The target is phosphopantetheine adenylyltransferase from Methanosarcinaceae.

Target sequence: MIRVVLGGTFESLHAGHSELIREAFKIVKEAGSGVVHIGLTSDEMAASKNHSVSDYDSREKALNEFISELVKEMDLSPDSYSYMITRLDDPFGPAVVENYDYIVVSPETKAGAEKINEIRRNSGLPELNVRVVDFVLAEDTIPISTTRIYNGEIDRKGRLQKREENNPKNK

Starting minibinder sequence: QEERIVRRSARALEEIMFQPGEEAAYLRALIRALERRVEEFKEAGEEGSIIYKIFRRALEMVRRRLEEYERRHPDEERERRRRQ

Structure prediction before any mutation:
């Protein structure tokens, strides 16, 4: 039985988040059975962001709803998978000590996973297989991010949101 | 040898834990999380393990950072204590 871990804040679930979660469930589907463990940042951890973040219960609810639709789209047998969402109170989470086969990361968070594997190796624990999911690009070929959505630059699917100024000289 | 491994591993944890613009509230949240992990290892009888020693050292590092932050921002610390 395959065990897959990933973590994040998952504010304003956008296409980039969707692809990370999809990869975790794809690993389980390809293995025939497994468990996806999602670490969801506490409100305290999320408070360091430069923008407001929905509370933990709201983010958890959105994530459960997203996963419900995702497993239908992927035609996953109910007996072949399970998942859990647990509170993440620190940035290294359970991956540093718990048993997993895969950790799913973005290119931005790959370095953290490599340091987690350094710590695991030094502690006598098996290293995790690091699965890197490429960024999802917006229409302007820049990665989708929650900050860009909050600033009104793009929507959750990466479509540009037009915010023209009447006087360019005021830039 | 073990002490060297613990030091290197705690530094790797530090690189994961700290990002630019950290605030005292974040450091306090980290301290609480690390104290909980340390206590869990104690309750499990794992105080001799390398992973326990790594978390112990990481906790010391974060506590030191908070003390340094509070020295640089004494007005913030007085205001926080007044509210408690």
């Amino acid at each position: 039985m395959i065990r897959v871990v990933l973590g994040g804040t998952f504010e304003s679930l956008h296409a980039g988040h969707s692809e990370l979660i999809r990869e975790a469930f794809k690993i389980v589907k390809e293995a025939g059975s497994g468990v996806v463990h999602i670490g969801l940042t506490s409100d305290e951890m999320a408070a360091s962001k430069n923008h407001s973040v929905s509370d933990y219960d709201s983010r958890e609810k959105a994530l459960n709803e997203f996963i419900s639709e995702l497993v239908k789209e992927m035609d996953l047998s109910p007996d072949s998978y399970s998942y859990m969402i647990t509170r993440l109170d620190d940035p290294f989470g359970p991956a540093v000590v718990e048993n997993y086969d895969y950790i799913v990361v973005s290119p931005e968070t790959k370095a953290g996973a490599e340091k987690i594997n350094e710590i695991r190796r030094n502690s006598g624990l098996p290293e995790l297989n690091v699965r890197v999911v490429d960024f999802v690009l917006a229409e302007d070929t820049i990665p989708i991010s929650t900050t860009r959505i909050y600033n009104g630059e793009i929507d959750r699917k990466g479509r540009l949101q037009k915010r023209e100024e009447n006087n360019p000289k005021n830039k | 040898q073990e002490e060297r491994i613990v030091r290197r591993s705690a530094r790797a944890l530090e690189e994961i834990m700290f990002q630019p613009g950290e605030e005292a509230a974040y450091l306090r949240a980290l301290i609480r999380a690390l104290e909980r992990r340390v206590e869990e290892f104690k309750e499990a009888g794992e105080e001799g393990s390398i992973i326990y020693k790594i978390f112990r050292r990481a906790l010391e590092m974060v506590r030191r950072r908070l003390e340094e932050y509070e020295r640089r921002h004494p007005d913030e610390e007085r205001e926080r204590r007044r509210r408690q």

Every structure and outcome here comes from prediction, not from measurement.

Problem: What does I50F do in the binder's third helix?

Solution: The variant ranks lower, so the start remains the working design. I50 only grazes the target's N122 and S123, whereas phenylalanine rests against both. The contacts do not explain why this closer fit ranks lower.

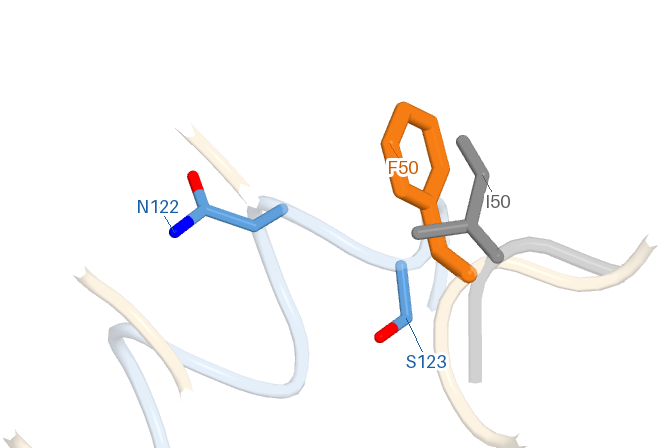
I50F beside N122 and S123, with the old side chain gray, the new one orange and target residues blue. These views use one predicted model apiece and draw its polar contacts as dashes; the description keeps to bonds found in a majority of the models.

Problem: How does S9N/L13I/L30A fare?

Solution: It comes out far behind in the prediction, without a reliable pose. Originally, S9 hydrogen-bonds to target N122, L13 lies against target F92 and I119, and L30 brushes target D90 and P91. This round cannot separate the three mutations' effects.

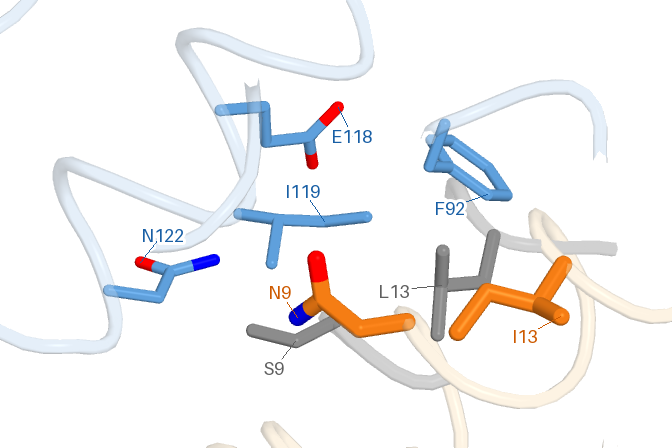
S9N and L13I with target F92, E118, I119 and N122.

Problem: What follows from A12S in the first helix?

Solution: The predicted effect is strongly negative, and the binder's placement becomes uncertain. A12 sits against the target's K115 and I119. A hydroxyl probably suits this greasy spot poorly, since burying it costs favorable interactions with water.

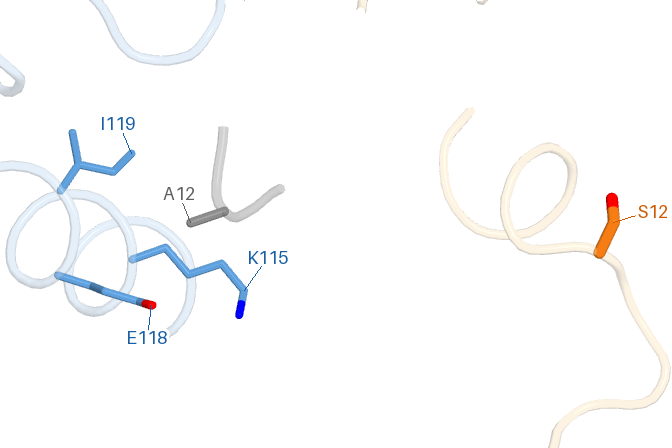
A12S laid onto the earlier pose, near target K115, E118 and I119.

Problem: And L13S, one position along?

Solution: It ranks far lower, with no dependable pose. Leucine covers the target's hydrophobic F92 and I119, and a short, polar serine would likely leave a gap there.

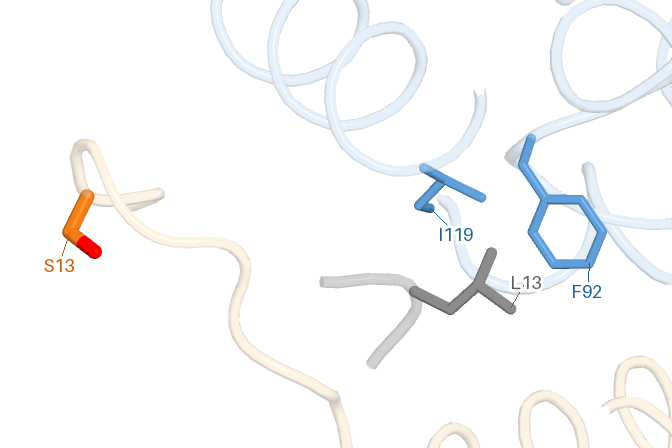
L13S laid onto the earlier pose, near target F92 and I119.

Problem: How does A12L compare?

Solution: It is predicted to bind more tightly and becomes the working design. Leucine keeps alanine's contacts with target K115 and I119 and also reaches E118, which gains a salt bridge to binder R8. Lysine and glutamate have hydrocarbon stems beneath their charged tips, and leucine plausibly fills the space between them.

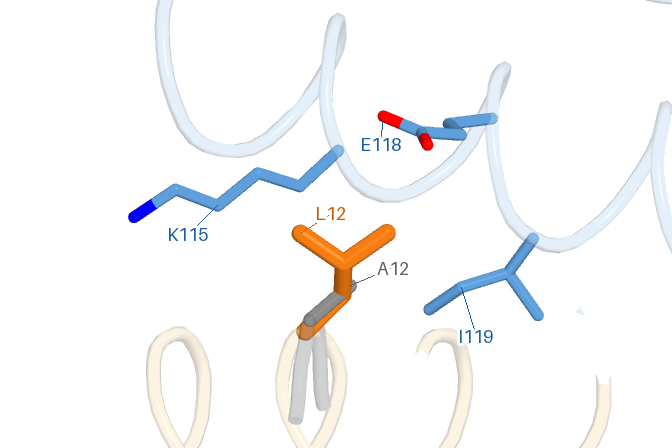
A12L with target K115, E118 and I119.

Problem: What does A29R do in the second helix?

Solution: The ranking is about the same, so A29 stays. Arginine adds a salt bridge to the existing contact with target E44, and binder I50 meets target S123. However, binder I16, L30 and A33 lose touch with target P91, D90 and D89, respectively. Gains and losses may cancel.

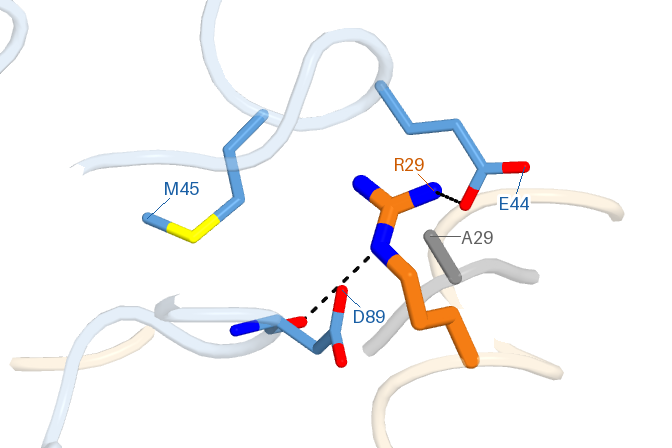
A29R with target E44, M45 and D89.

Problem: What happens with L13K?

Solution: The variant is far inferior by the score, and no trustworthy pose emerges. Lysine is long, but it brings a charge to where leucine meets target F92 and I119. That nonpolar surface probably cannot accommodate it.

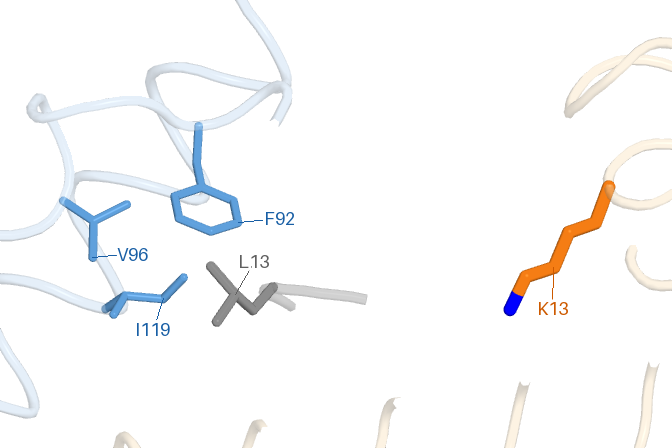
L13K laid onto the earlier pose, near target F92, V96 and I119.

Problem: How does I5S fare, near the binder's N-terminus?

Solution: It is predicted to bind more weakly. Isoleucine leans on target N122, which serine scarcely reaches. Binder A29 and L30 also lose their contacts with target E44 and D90. A longer side chain may help seat this end of the helix.

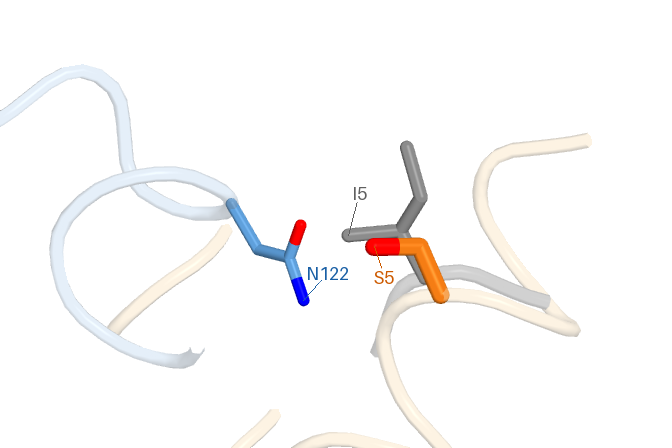
I5S beside target N122.

Problem: What is the effect of S9L?

Solution: It ranks much lower. S9 touches target I119 and hydrogen-bonds to N122. Leucine touches both, plus E118, but cannot form that bond. Binder I5 also parts from N122, and binder F55 from target V96, suggesting that the extra bulk disturbs the fit.

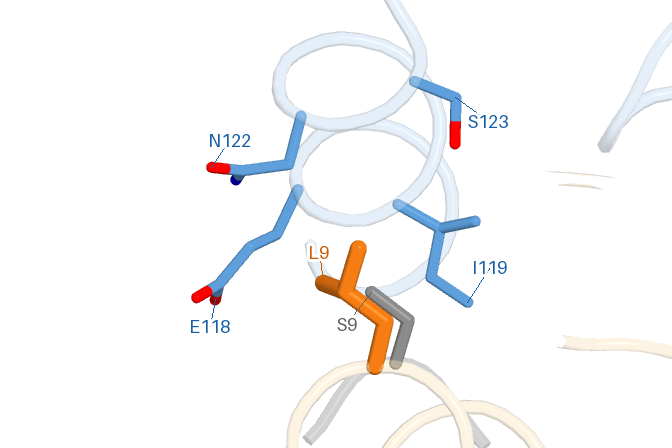
S9L with target E118, I119, N122 and S123.

Problem: What about S9V at the same position?

Solution: The predicted effect is again strongly negative, this time without a credible pose. Valine is smaller than leucine, but it too is bulkier than serine and has no hydroxyl for target N122. Serine's size and hydrogen bond may both matter.

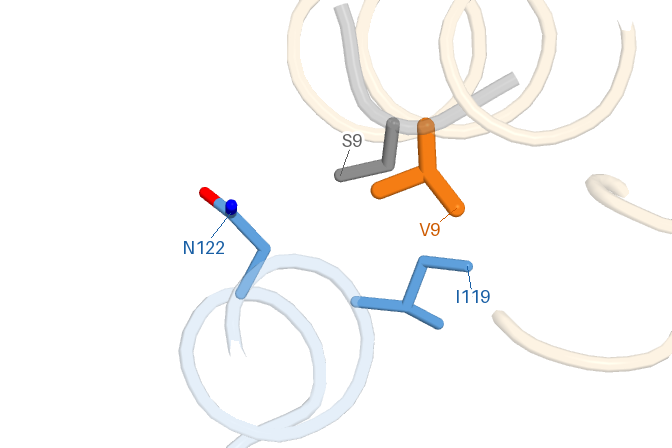
S9V with target I119 and N122.

Problem: How does A29P affect the design?

Solution: It comes out roughly level and is not adopted. Proline touches target E44 just as alanine does, while binder I50 gains target S123 and binder A33 loses target D89. Proline often disrupts helices, yet this position appears tolerant.

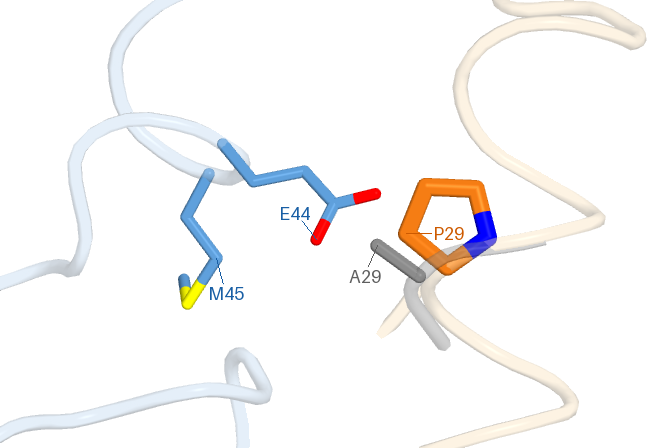
A29P with target E44 and M45.

Problem: What does I16Q do in the first helix?

Solution: It falls far behind in the prediction, leaving the pose unresolved. I16 nestles against the target's P91, F92 and K115. Glutamine's polar amide is probably a poor partner for the two rings and the lysine stem.

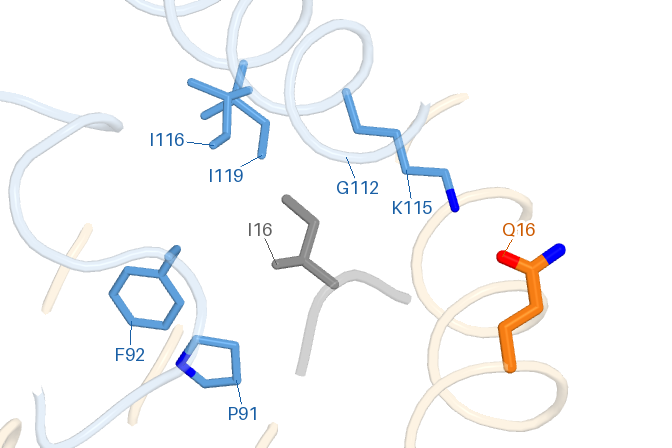
I16Q laid onto the earlier pose, near target P91, F92 and K115.

Problem: How does R37E fare in the second helix?

Solution: It is predicted to bind much more weakly, and no convincing pose is found. R37 forms a salt bridge with target D90, lies against F92 and donates a hydrogen bond to the G93 backbone. Glutamate can replace neither polar interaction and would likely repel D90.

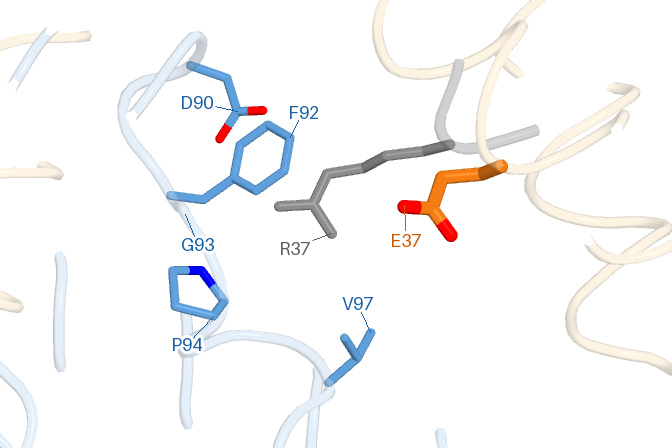
R37E laid onto the earlier pose, near target D90, F92 and G93.

Problem: What follows from L12F?

Solution: The variant ranks far lower. Leucine contacts target K115, E118 and I119, but phenylalanine meets F92, G112 and K115 in a shifted pose. Binder S9 loses its hydrogen bond to target N122, L13 leaves I119, and E15 no longer rests on K115. New contacts, including binder L13 with target P91, evidently do not compensate. The ring may be too large for leucine's niche.

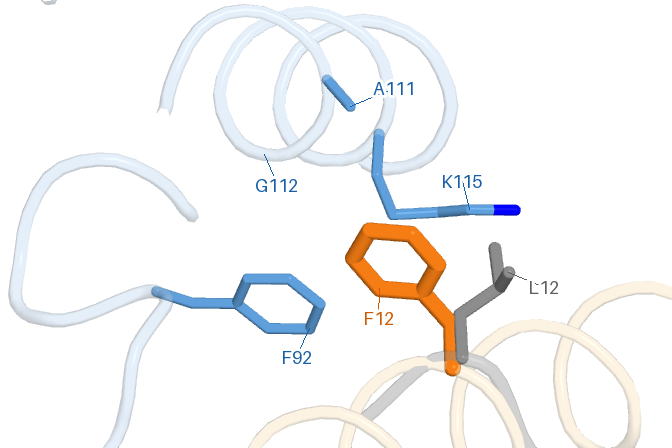
L12F near target F92, G112 and K115, with the old binder laid onto the new pose.

Problem: What does L13I do as a single mutation?

Solution: It is inferior by the score. Both isomers contact target F92 and I119, so the contacts alone give no explanation. Isoleucine branches closer to the backbone and may fit less comfortably or favor the helix less.

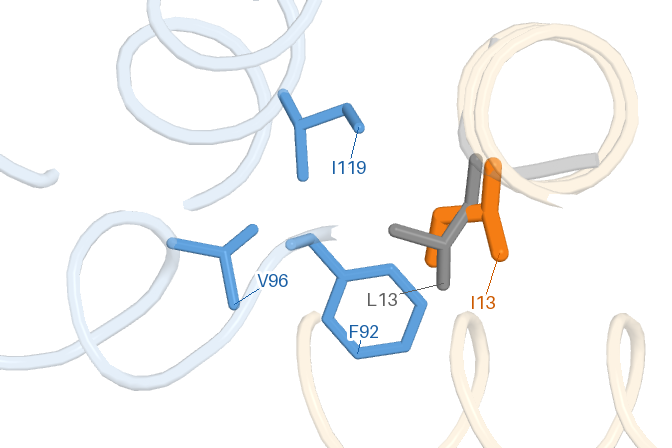
L13I with target F92, V96 and I119.

Problem: How does R36K compare, in the second helix?

Solution: The predicted effect is about neutral, and R36 stays. Arginine pairs with target D89 but also sits near the like-charged target R87, while lysine makes no lasting contact. Binder R32 gains a salt bridge to target E44, and binder L30 trades target D90 for P91. The D89 bridge thus seems dispensable.

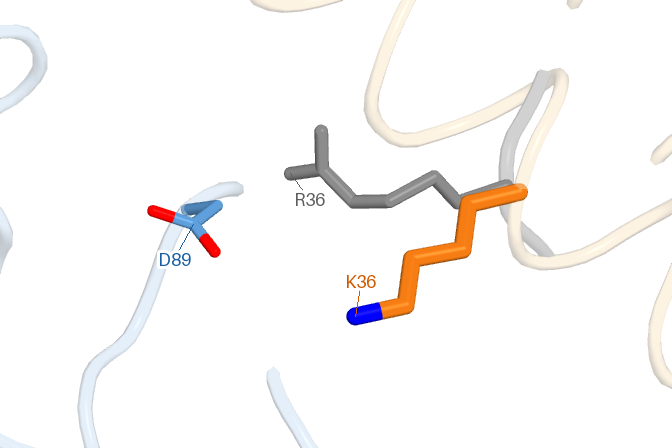
R36K beside target D89.

Problem: What does G21D do in the loop after the first helix?

Solution: It comes out ahead in the prediction and joins L12 in the working design. Glycine has no stable contact, whereas aspartate rests against target K49. Opposite charges may help, although no salt bridge is modelled, and replacing glycine could also steady the loop.

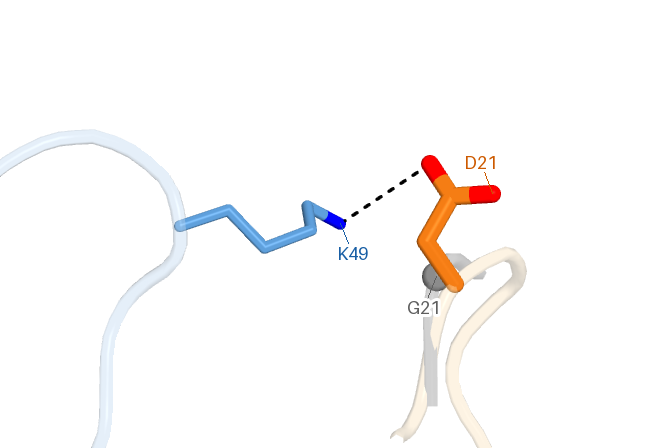
G21D beside target K49.

Problem: How does I5K/P20W/L30M fare?

Solution: The combination ranks higher and is kept. K5 preserves isoleucine's contact with target N122. Where P20 had no persistent partner, W20 lies against target T41 and M45 and hydrogen-bonds to the M45 backbone. M30 keeps leucine's contact with target D90, but position 30 and binder Y26 both lose M45. Binder R8 settles against target E118, and binder D21 touches and hydrogen-bonds to target S48. Tryptophan's broad ring is a plausible contributor, but no variant isolates it.

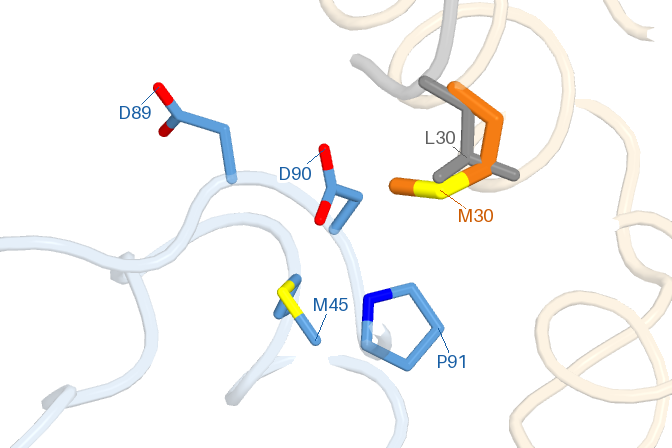
L30M with target M45, D89, D90 and P91.

The best design overall carries I5K/A12L/P20W/G21D/L30M and ranks far higher than the start, with a confidently predicted interface.

Final sequence: QEERKVRRSARLLEEIMFQWDEEAAYLRAMIRALERRVEEFKEAGEEGSIIYKIFRRALEMVRRRLEEYERRHPDEERERRRRQ

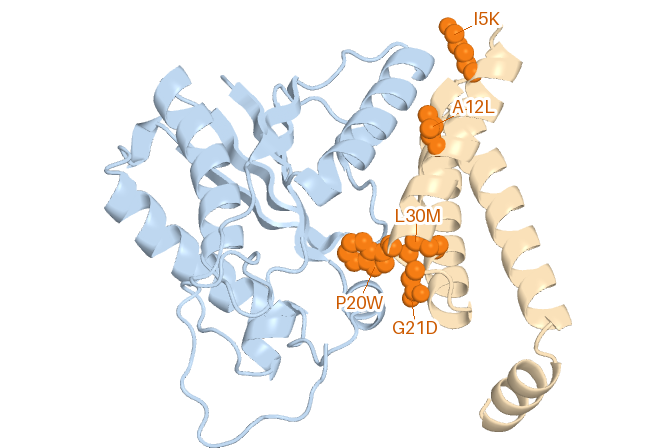
The final complex, with the target pale blue, the binder pale orange and side chains that differ from the start as orange spheres.

The predictions favor a binder that covers the target's P91, F92, I119 and the stem of K115 with well-fitted aliphatic side chains: leucine at binder positions 12 and 13, and isoleucine at 16. Binder M17 and F55 also contact target F92, though neither is varied here. Around this core, the predictions favor a small serine at 9 to hydrogen-bond with target N122, and arginine at 37 to engage target D90 and the G93 backbone.

At the edges, they favor a side chain at binder position 5 long enough to reach target N122, and aspartate at 21 near target S48 and K49. Tryptophan at 20, against target T41 and M45, is supported only as part of a combination. Binder positions 29 and 36 tolerate the substitutions tried.

The predictions argue against polar or charged side chains at binder positions 12, 13 and 16, isoleucine at 13, larger hydrophobic residues at 9, a negative charge at 37, and phenylalanine at 12 or 50.